# Minibinder variants against a dinitrogenase iron-molybdenum cofactor biosynthesis domain

The target was a dinitrogenase iron-molybdenum cofactor biosynthesis domain-containing protein from a Cyclobacteriaceae bacterium.

Target sequence: MKIAITSQNQRTVSGHAGRATRFVVFEVENGNVQSKSLIEVDKENTLHEFFHNPRVPGKMHPALEVDVMVTGSMGPGFVHHMAEFGIEPVMTDETDLDMVVQKYVDGTLNRLQPSAHHHHDHHH

Starting binder: PSPLAQYTEEEASAITERVLARVRELGKGMPKEEVKQIERRVYFAGFLLGHAIREAHEEAARAQQ

Computed backbone of the complex, before any changes:
């Protein structure tokens, strides 16, 4: 199982999942972390850019080859795109990357609702 | 106008789900990670199809103005 966490400083969870340029990816097997890696993309190659301007011949964005996407904030459009790729979106106020992974595996990670109320983020 | 304008994004999703169901059936007895890699490619193909259909509809709408 691969758990990606948006993390600009690679120590704490960051927000704005669609505009993230760094993802720390934990590979977890039988509740244990097997490996940890970094996905880093340019500002022109964020998930937001990918979803709005997909490139042919259809190279998949590397952050989409994961099972779970954890972030500090995301909008409803990002949630929709996660569903399109069979990826579980998780928004959390937990800040420590290792604690995110441990609590996700244990089923105790605090989950915030992606806004059911309109955020001030413009979807127009 | 593109011939893709005759389709909907919902139809692209339905095709994607049918392909996923078939992949899972044929993948019984295979390592789960190998099947999952195929599923990710199916999801991506479905996303590209849905995007192309949406673009075709937007193009058709502009042509009517």
């Amino acid at each position: 199982m691969k758990i990606a966490i948006t993390s600009q400083n690679q120590r704490t969870v960051s927000g704005h999942a669609g505009r993230a340029t760094r993802f720390v990816v934990f590979e977890v097997e039988n509740g244990n972390v097997q490996s940890k890696s970094l996905i880093e993309v340019d500002k022109e190659n964020t998930l937001h850019e990918f979803f709005h301007n997909p490139r042919v011949p259809g190279k998949m964005h590397p952050a989409l080859e994961v099972d779970v996407m954890v972030t500090g904030s995301m909008g409803p459009g990002f949630v929709h795109h996660m569903a399109e790729f069979g990826i579980e979106p998780v928004m959390t106020d937990e800040t420590d990357l290792d604690m995110v992974v441990q609590k996700y595996v244990d089923g105790t990670l605090n989950r915030l609702q992606p806004s059911a109320h309109h955020h001030h983020d413009h979807h127009h | 106008p593109s011939p893709l304008a005759q389709y909907t994004e919902e139809e692209a999703s339905a095709i994607t789900e049918r392909v996923l169901a078939r992949v899972r059936e044929l993948g019984k007895g295979m390592p789960k990670e190998e099947v999952k890699q195929i599923e990710r490619r199916v999801y991506f193909a479905g996303f590209l199809l849905g995007h192309a259909i949406r673009e075709a509809h937007e193009e058709a709408a502009r042509a009517q103005q």

All structures and binding changes below were predicted by computation, and none was measured.

## Arg22 to Ile, Phe44 to Asn, Leu48 to His

This variant was a far poorer predicted binder than the starting design, which remained the incumbent. On the binder's second helix, Phe44 had rested against target Phe50, Gly58, Lys59, Met60 and Phe85, and Leu48 against target Pro54. Arg22, on the first helix, had no stable contact. The variant could not be placed reliably, perhaps because polar side chains now faced a greasy patch.

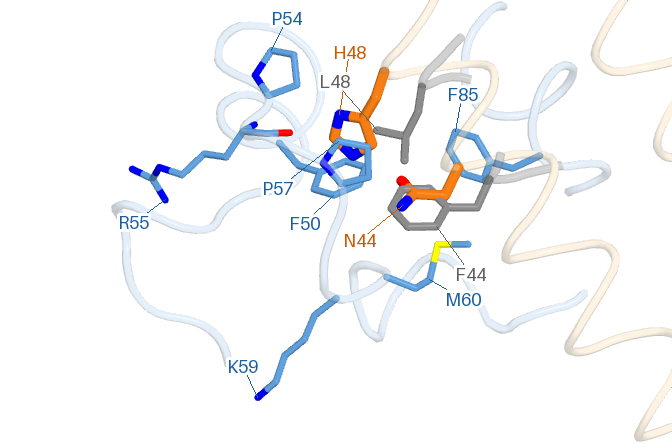
Phe44 to Asn and Leu48 to His near target Phe50, Pro54, Met60 and Phe85, with old side chains gray, new ones orange and target residues blue. Only one of the repeated predictions is pictured each time, with dashes for its possible hydrogen bonds; a bond that most other predictions lack is treated as absent in the text.

## Lys36 to Ser, Arg41 to Met

These swaps were predicted to destabilize the complex severely and were dropped. Binder Lys36 had formed a salt bridge with target Asp67, while Arg41 only grazed target Met60. No dependable pose emerged. Short, neutral serine cannot replace that bridge, although the removal of Arg41's charge may also have mattered.

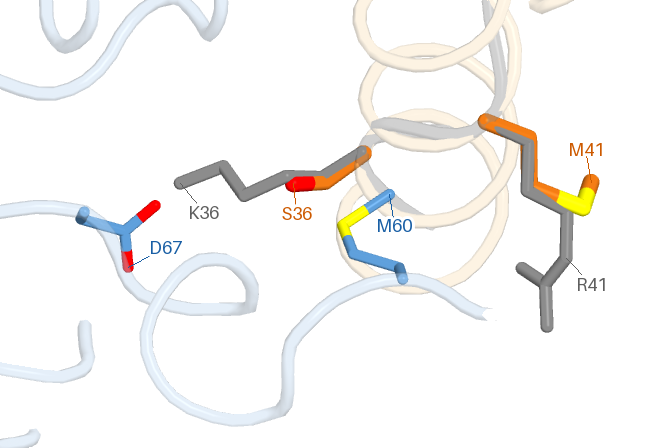
Lys36 to Ser and Arg41 to Met, overlaid on the incumbent's pose near target Met60 and Asp67.

## Arg40 to His

Predicted affinity fell sharply, so Arg40 stayed. This binder arginine had lain against target Glu65 and paired with Asp67 in an acidic loop. Histidine is shorter and mostly uncharged, which may explain why the variant found no convincing position.

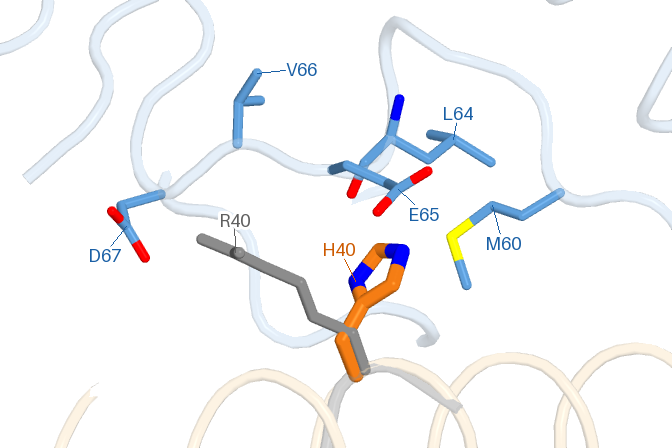
Arg40 to His, overlaid on the incumbent's pose near target Glu65, Val66 and Asp67.

## Leu48 to Arg

The variant underperformed badly in silico and was discarded. Binder Leu48's contact with target Pro54 gave way to an uncertain pose. A proline ring offers nonpolar surface but no partner for a charge, so arginine was probably a poor match.

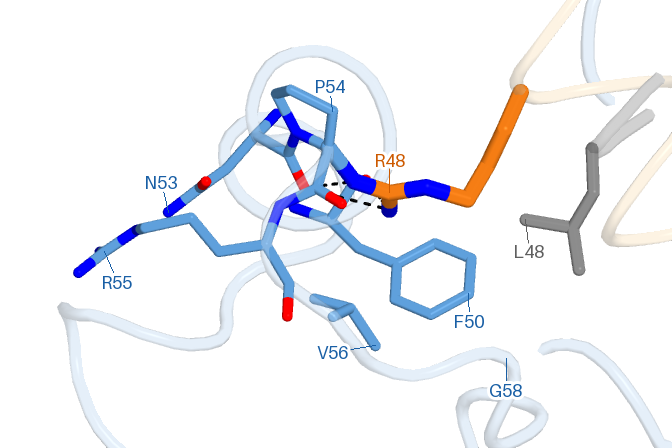
Leu48 to Arg near target Phe50, Pro54 and Val56.

## Gly50 to Arg

This swap was predicted to stabilize the complex greatly, and the variant became the incumbent. Binder Gly50 had made no lasting contact, whereas Arg50 formed a salt bridge with Glu84 on a target helix. Binder Phe44, Phe47 and Leu48 also gained contact with target Pro57, while Phe44 left Gly58. The new charge pair likely helped, and replacing flexible glycine may have steadied the binder's helix.

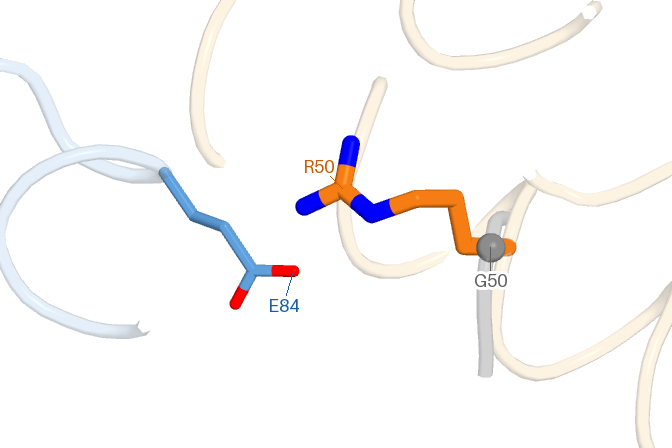
Gly50 to Arg beside target Glu84.

## Leu48 to Phe

Predicted affinity decreased, and the swap was not kept. Binder Leu48 had touched target Pro57, and the larger ring reached Phe50 and Pro54 as well. However, binder Phe44 and Phe47 lost Pro57, and binder His51 lost a hydrogen bond to the Pro54 backbone. The ring appeared to gain its contacts at its neighbors' expense.

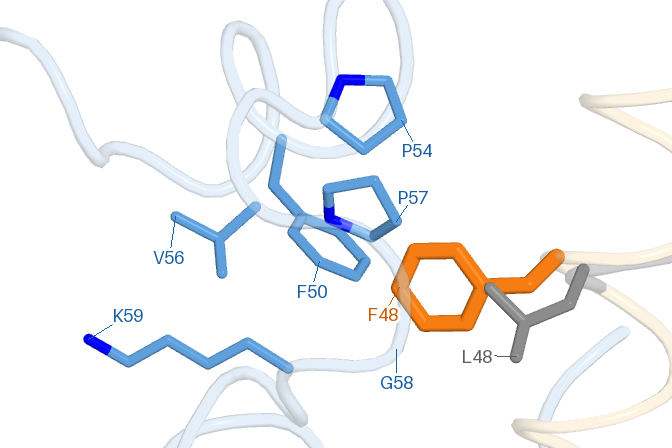
Leu48 to Phe near target Phe50, Pro54 and Pro57.

## Lys36 to Arg, Arg40 to Lys, Tyr43 to Glu

The combination was a poorer predicted binder, leaving the incumbent in place. Both salt bridges to target Asp67 disappeared. Binder Arg36 instead hydrogen-bonded to the backbone of target Phe85, and Lys40 to those of Leu64, Val66 and Phe85. Binder Tyr43 had covered target Glu84, Phe85 and Gly86, but Glu43 retained only Phe85.

Binder Phe47 gained target Pro54, yet it and Phe44 lost Pro57, and His51's hydrogen bond broke. Preserving positive charge had not preserved the bridges, and an acid near target Glu84 may have added repulsion.

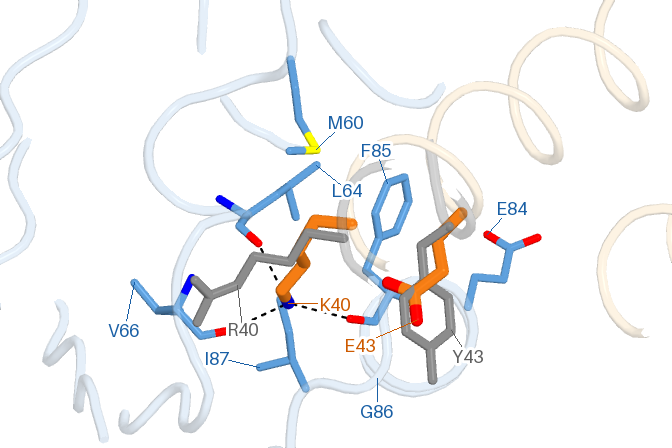
Arg40 to Lys and Tyr43 to Glu near target Leu64, Val66, Glu84 and Phe85.

## Lys36 to Asn, Arg50 to Asn

This pair fell far below the incumbent in silico and was set aside. Binder Lys36 had bridged to target Asp67, and Arg50 to target Glu84. Neutral asparagines could sustain neither charge pair, a plausible reason why no reliable pose remained.

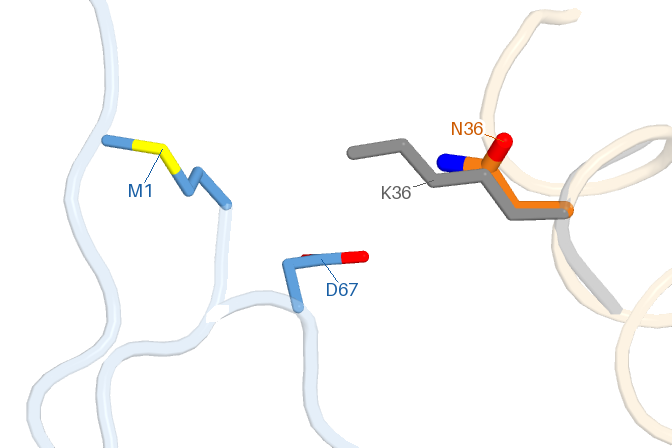
Lys36 to Asn, overlaid on the incumbent's pose near target Met1 and Asp67.

## Phe44 to Leu, Leu48 to Phe

Predicted affinity increased, and both swaps were carried forward. Binder Leu44 kept the old ring's contacts with target Lys59, Met60 and Phe85, exchanging Pro57 for Gly58. Binder Phe48 extended from target Pro57 across Phe50, Pro54, Val56 and Gly58.

Binder Arg40 gained target Val66, Arg50 settled against Glu84, and Phe47 traded Pro57 for Pro54. Binder His51 lost its hydrogen bond and its contact with target Val56. Since Phe48 alone had underperformed in silico, the smaller Leu44 may have made room for it, one helical turn away.

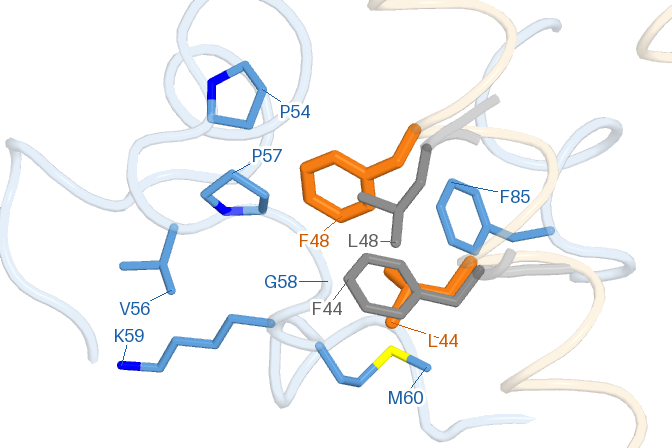
Phe44 to Leu and Leu48 to Phe near target Pro54, Val56, Pro57, Met60 and Phe85.

## His51 to Phe

Predicted affinity was essentially unchanged, so His51 stayed. Either binder ring rested on target Pro54, although the swap cost binder Phe47 its contact with that proline. Extra hydrophobicity here brought no new partner.

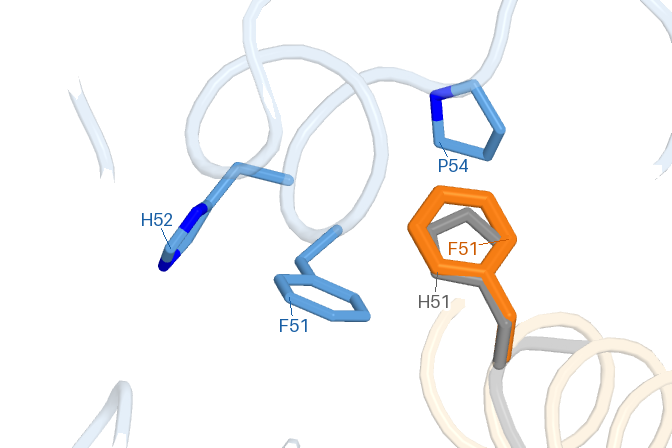
Binder His51 to Phe near target Phe51, His52 and Pro54.

## Phe48 to His, Ala60 to Leu

The variant was a much poorer predicted binder and was abandoned. Of binder Phe48's broad footprint, His48 retained only target Pro57, and binder Arg40 lost target Val66. Binder position 60 made no consistent contact before or after, so the smaller, more polar ring at 48 was the likelier cause.

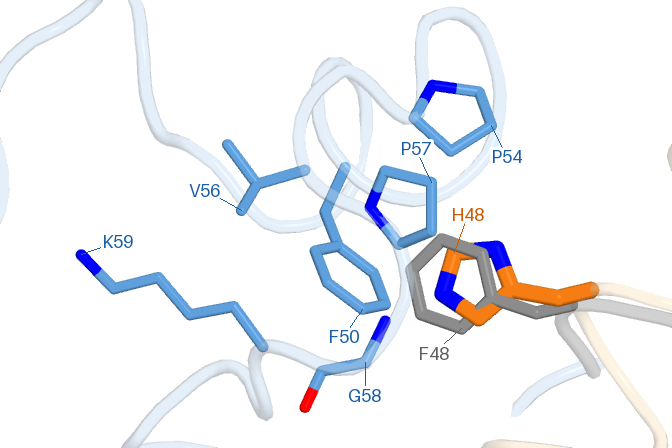
Phe48 to His near target Phe50, Pro54, Val56 and Pro57.

## Arg40 to Ala, Tyr43 to Leu

This variant performed about as well as the incumbent in silico and did not replace it. The binder adopted a different pose. Its position 40 left target Glu65, Val66 and Asp67 for Pro76 and Val79, while position 43 left Glu84, Phe85 and Gly86 for Val79, His80 and Ala83. The tie therefore did not show that Arg40 was dispensable in the original arrangement.

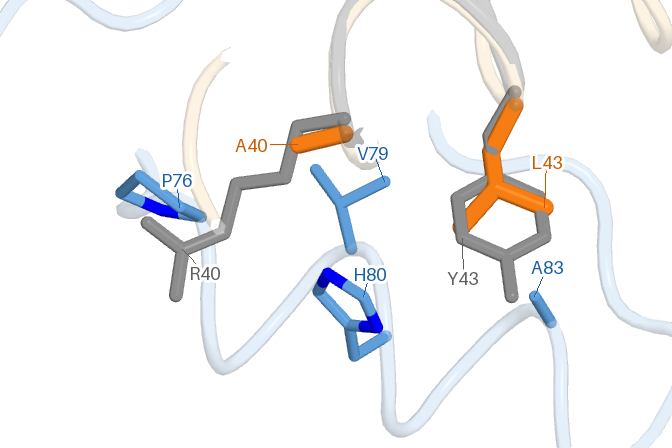
Arg40 to Ala and Tyr43 to Leu near target Pro76, Val79, His80 and Ala83, with the old binder overlaid on the new pose.

## Leu44 to Glu

Glutamate was predicted to destabilize the complex strongly, and Leu44 was retained. Binder Glu44 still touched target Gly58 and Met60 but lost Lys59 and Phe85, while binder Arg40 lost target Val66. A carboxylate probably paid heavily for shedding water in this largely nonpolar spot, with no salt bridge to compensate.

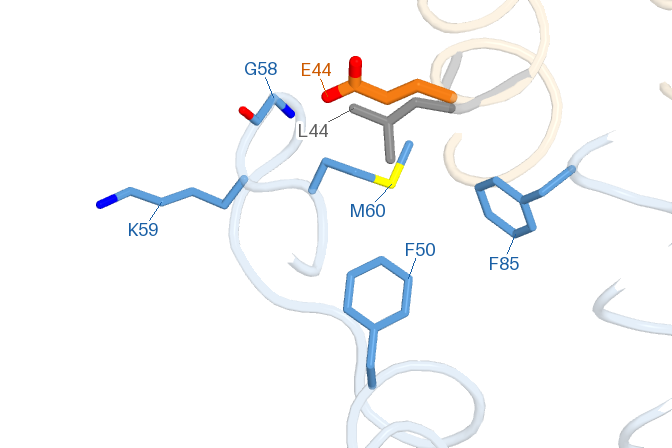
Leu44 to Glu near target Gly58, Lys59, Met60 and Phe85.

## Phe47 to Leu, Arg50 to Tyr

Predicted affinity dropped steeply, and neither swap was kept. Binder Phe47 had nestled among target Phe50, Phe51, Pro54 and Phe85, while binder Arg50 paired with target Glu84. The variant lacked a trustworthy pose. Losing the aromatic packing, the salt bridge or both could have been responsible.

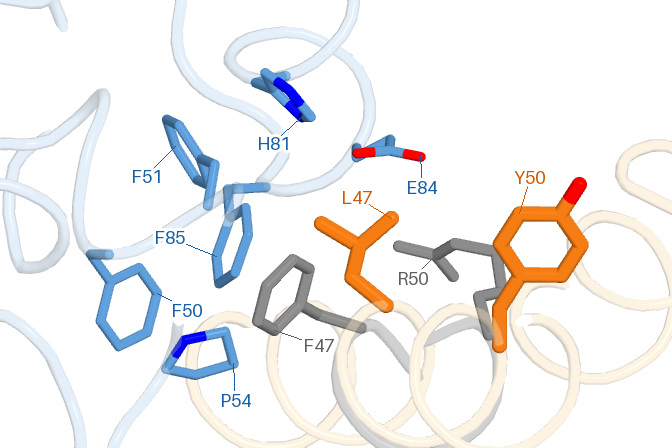
Phe47 to Leu and Arg50 to Tyr, overlaid on the incumbent's pose near target Phe50, Phe51, Glu84 and Phe85.

## Thr16 to Ser, Tyr43 to Arg, Phe48 to Leu

The variant roughly matched the incumbent in silico and was not adopted. Binder Arg43 kept tyrosine's contacts with target Phe85 and Gly86 and hydrogen-bonded to the Glu84 backbone. Binder Leu48 held only target Pro54 and Pro57, and first-helix position 16 still had no steady partner. A gain at 43 may have offset a loss at 48, or both may have mattered little.

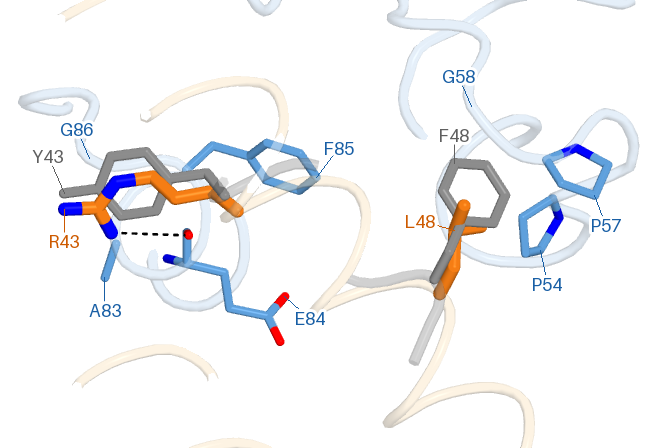
Phe48 to Leu and Tyr43 to Arg near target Pro54, Pro57, Glu84 and Phe85.

## Gln37 to Ile, Phe47 to Ile

These swaps gave a far poorer predicted binder with no well-defined pose, and the incumbent stood. Binder Gln37 had only brushed target Glu65, whereas Phe47 had sat in the target's aromatic cluster. Branched isoleucine probably could not substitute for a flat ring, though that swap was not tested alone.

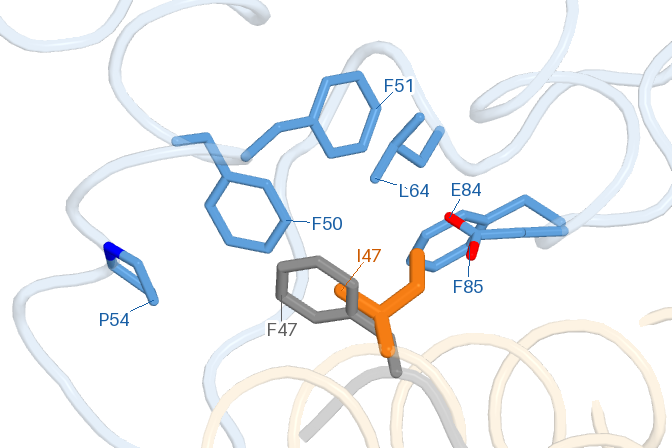
Phe47 to Ile, overlaid on the incumbent's pose near target Phe50, Phe51, Pro54 and Phe85.

## Thr16 to Glu, Arg18 to Glu, Tyr43 to Arg

This variant outperformed the incumbent in silico and replaced it. On the binder's first helix, Glu16 newly skimmed target Glu84, while position 18 remained without a regular partner. Binder Arg43 lay on target Phe85 and Gly86 without tyrosine's Glu84 contact, and binder Arg50 kept its bridge to Glu84 but lost the accompanying packing. These contacts did not explain the gain, and no single swap could be credited.

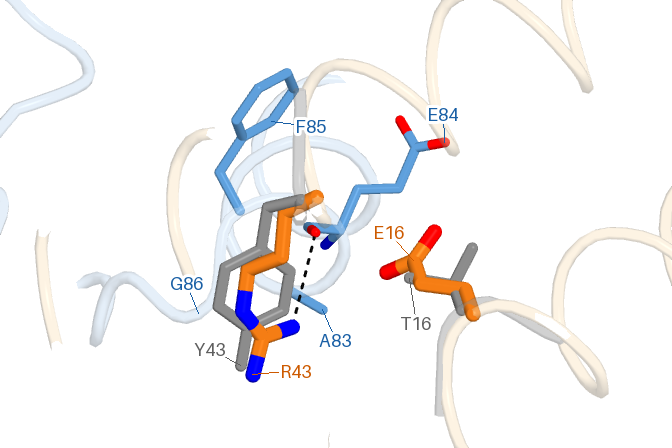
Tyr43 to Arg and Thr16 to Glu near target Glu84, Phe85 and Gly86.

## Gln37 to Lys, Leu44 to Phe, Arg50 to Asp

Together these were predicted to destabilize the complex greatly, and they were dropped. No credible pose remained. Binder Asp50 replaced the salt bridge to target Glu84 with a potentially repulsive charge. Binder Phe44, displacing leucine from target Met60 and Phe85, restored the possibly crowded pairing with Phe48. Binder Gln37 had had only marginal contact with target Glu65.

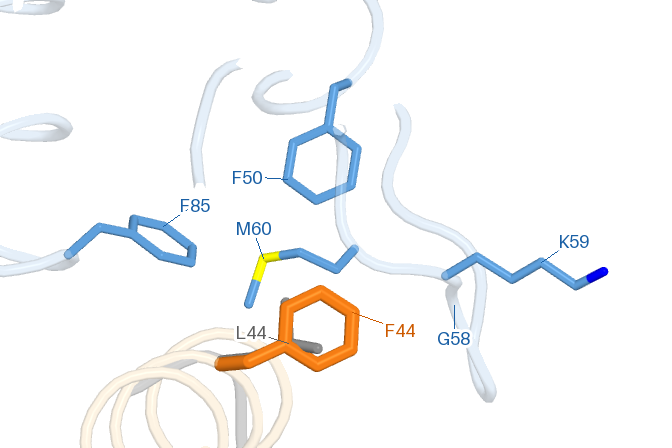
Leu44 to Phe near target Phe50, Met60 and Phe85.

## The final design and what the target favored

The best design carried Thr16 to Glu, Arg18 to Glu, Tyr43 to Arg, Phe44 to Leu, Leu48 to Phe and Gly50 to Arg. It was a far better predicted binder than the start, with a confidently modelled interface.

Final binder: PSPLAQYTEEEASAIEEEVLARVRELGKGMPKEEVKQIERRVRLAGFFLRHAIREAHEEAARAQQ

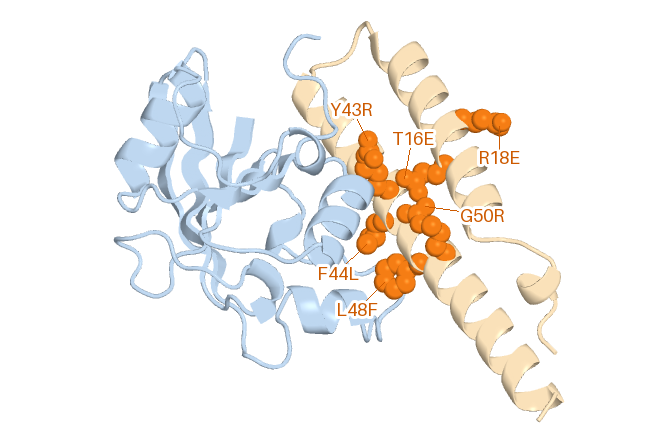
The final complex, with the target pale blue, the binder pale orange and side chains that differ from the start shown as orange spheres.

The predictions favored a binder helix with a hydrophobic center flanked by positive charges. At the center, they favored Phe47 against target Phe50, Phe51, Pro54 and Phe85, Leu44 against Met60 and Phe85, and Phe48 along the loop from Pro54 to Gly58. Leucine at 48 remained a plausible alternative. On the flanks, they favored binder Lys36 and Arg40 opposite target Asp67, and Arg50 opposite target Glu84. Binder position 43 accommodated tyrosine or arginine, and 51 histidine or phenylalanine.

The predictions argued against polar or charged residues at binder positions 44 and 48, phenylalanine at both together, and histidine at 40. Variants that removed the ring at 47, or the positive charge at 36 or 50, were also much poorer predicted binders, though each carried other swaps.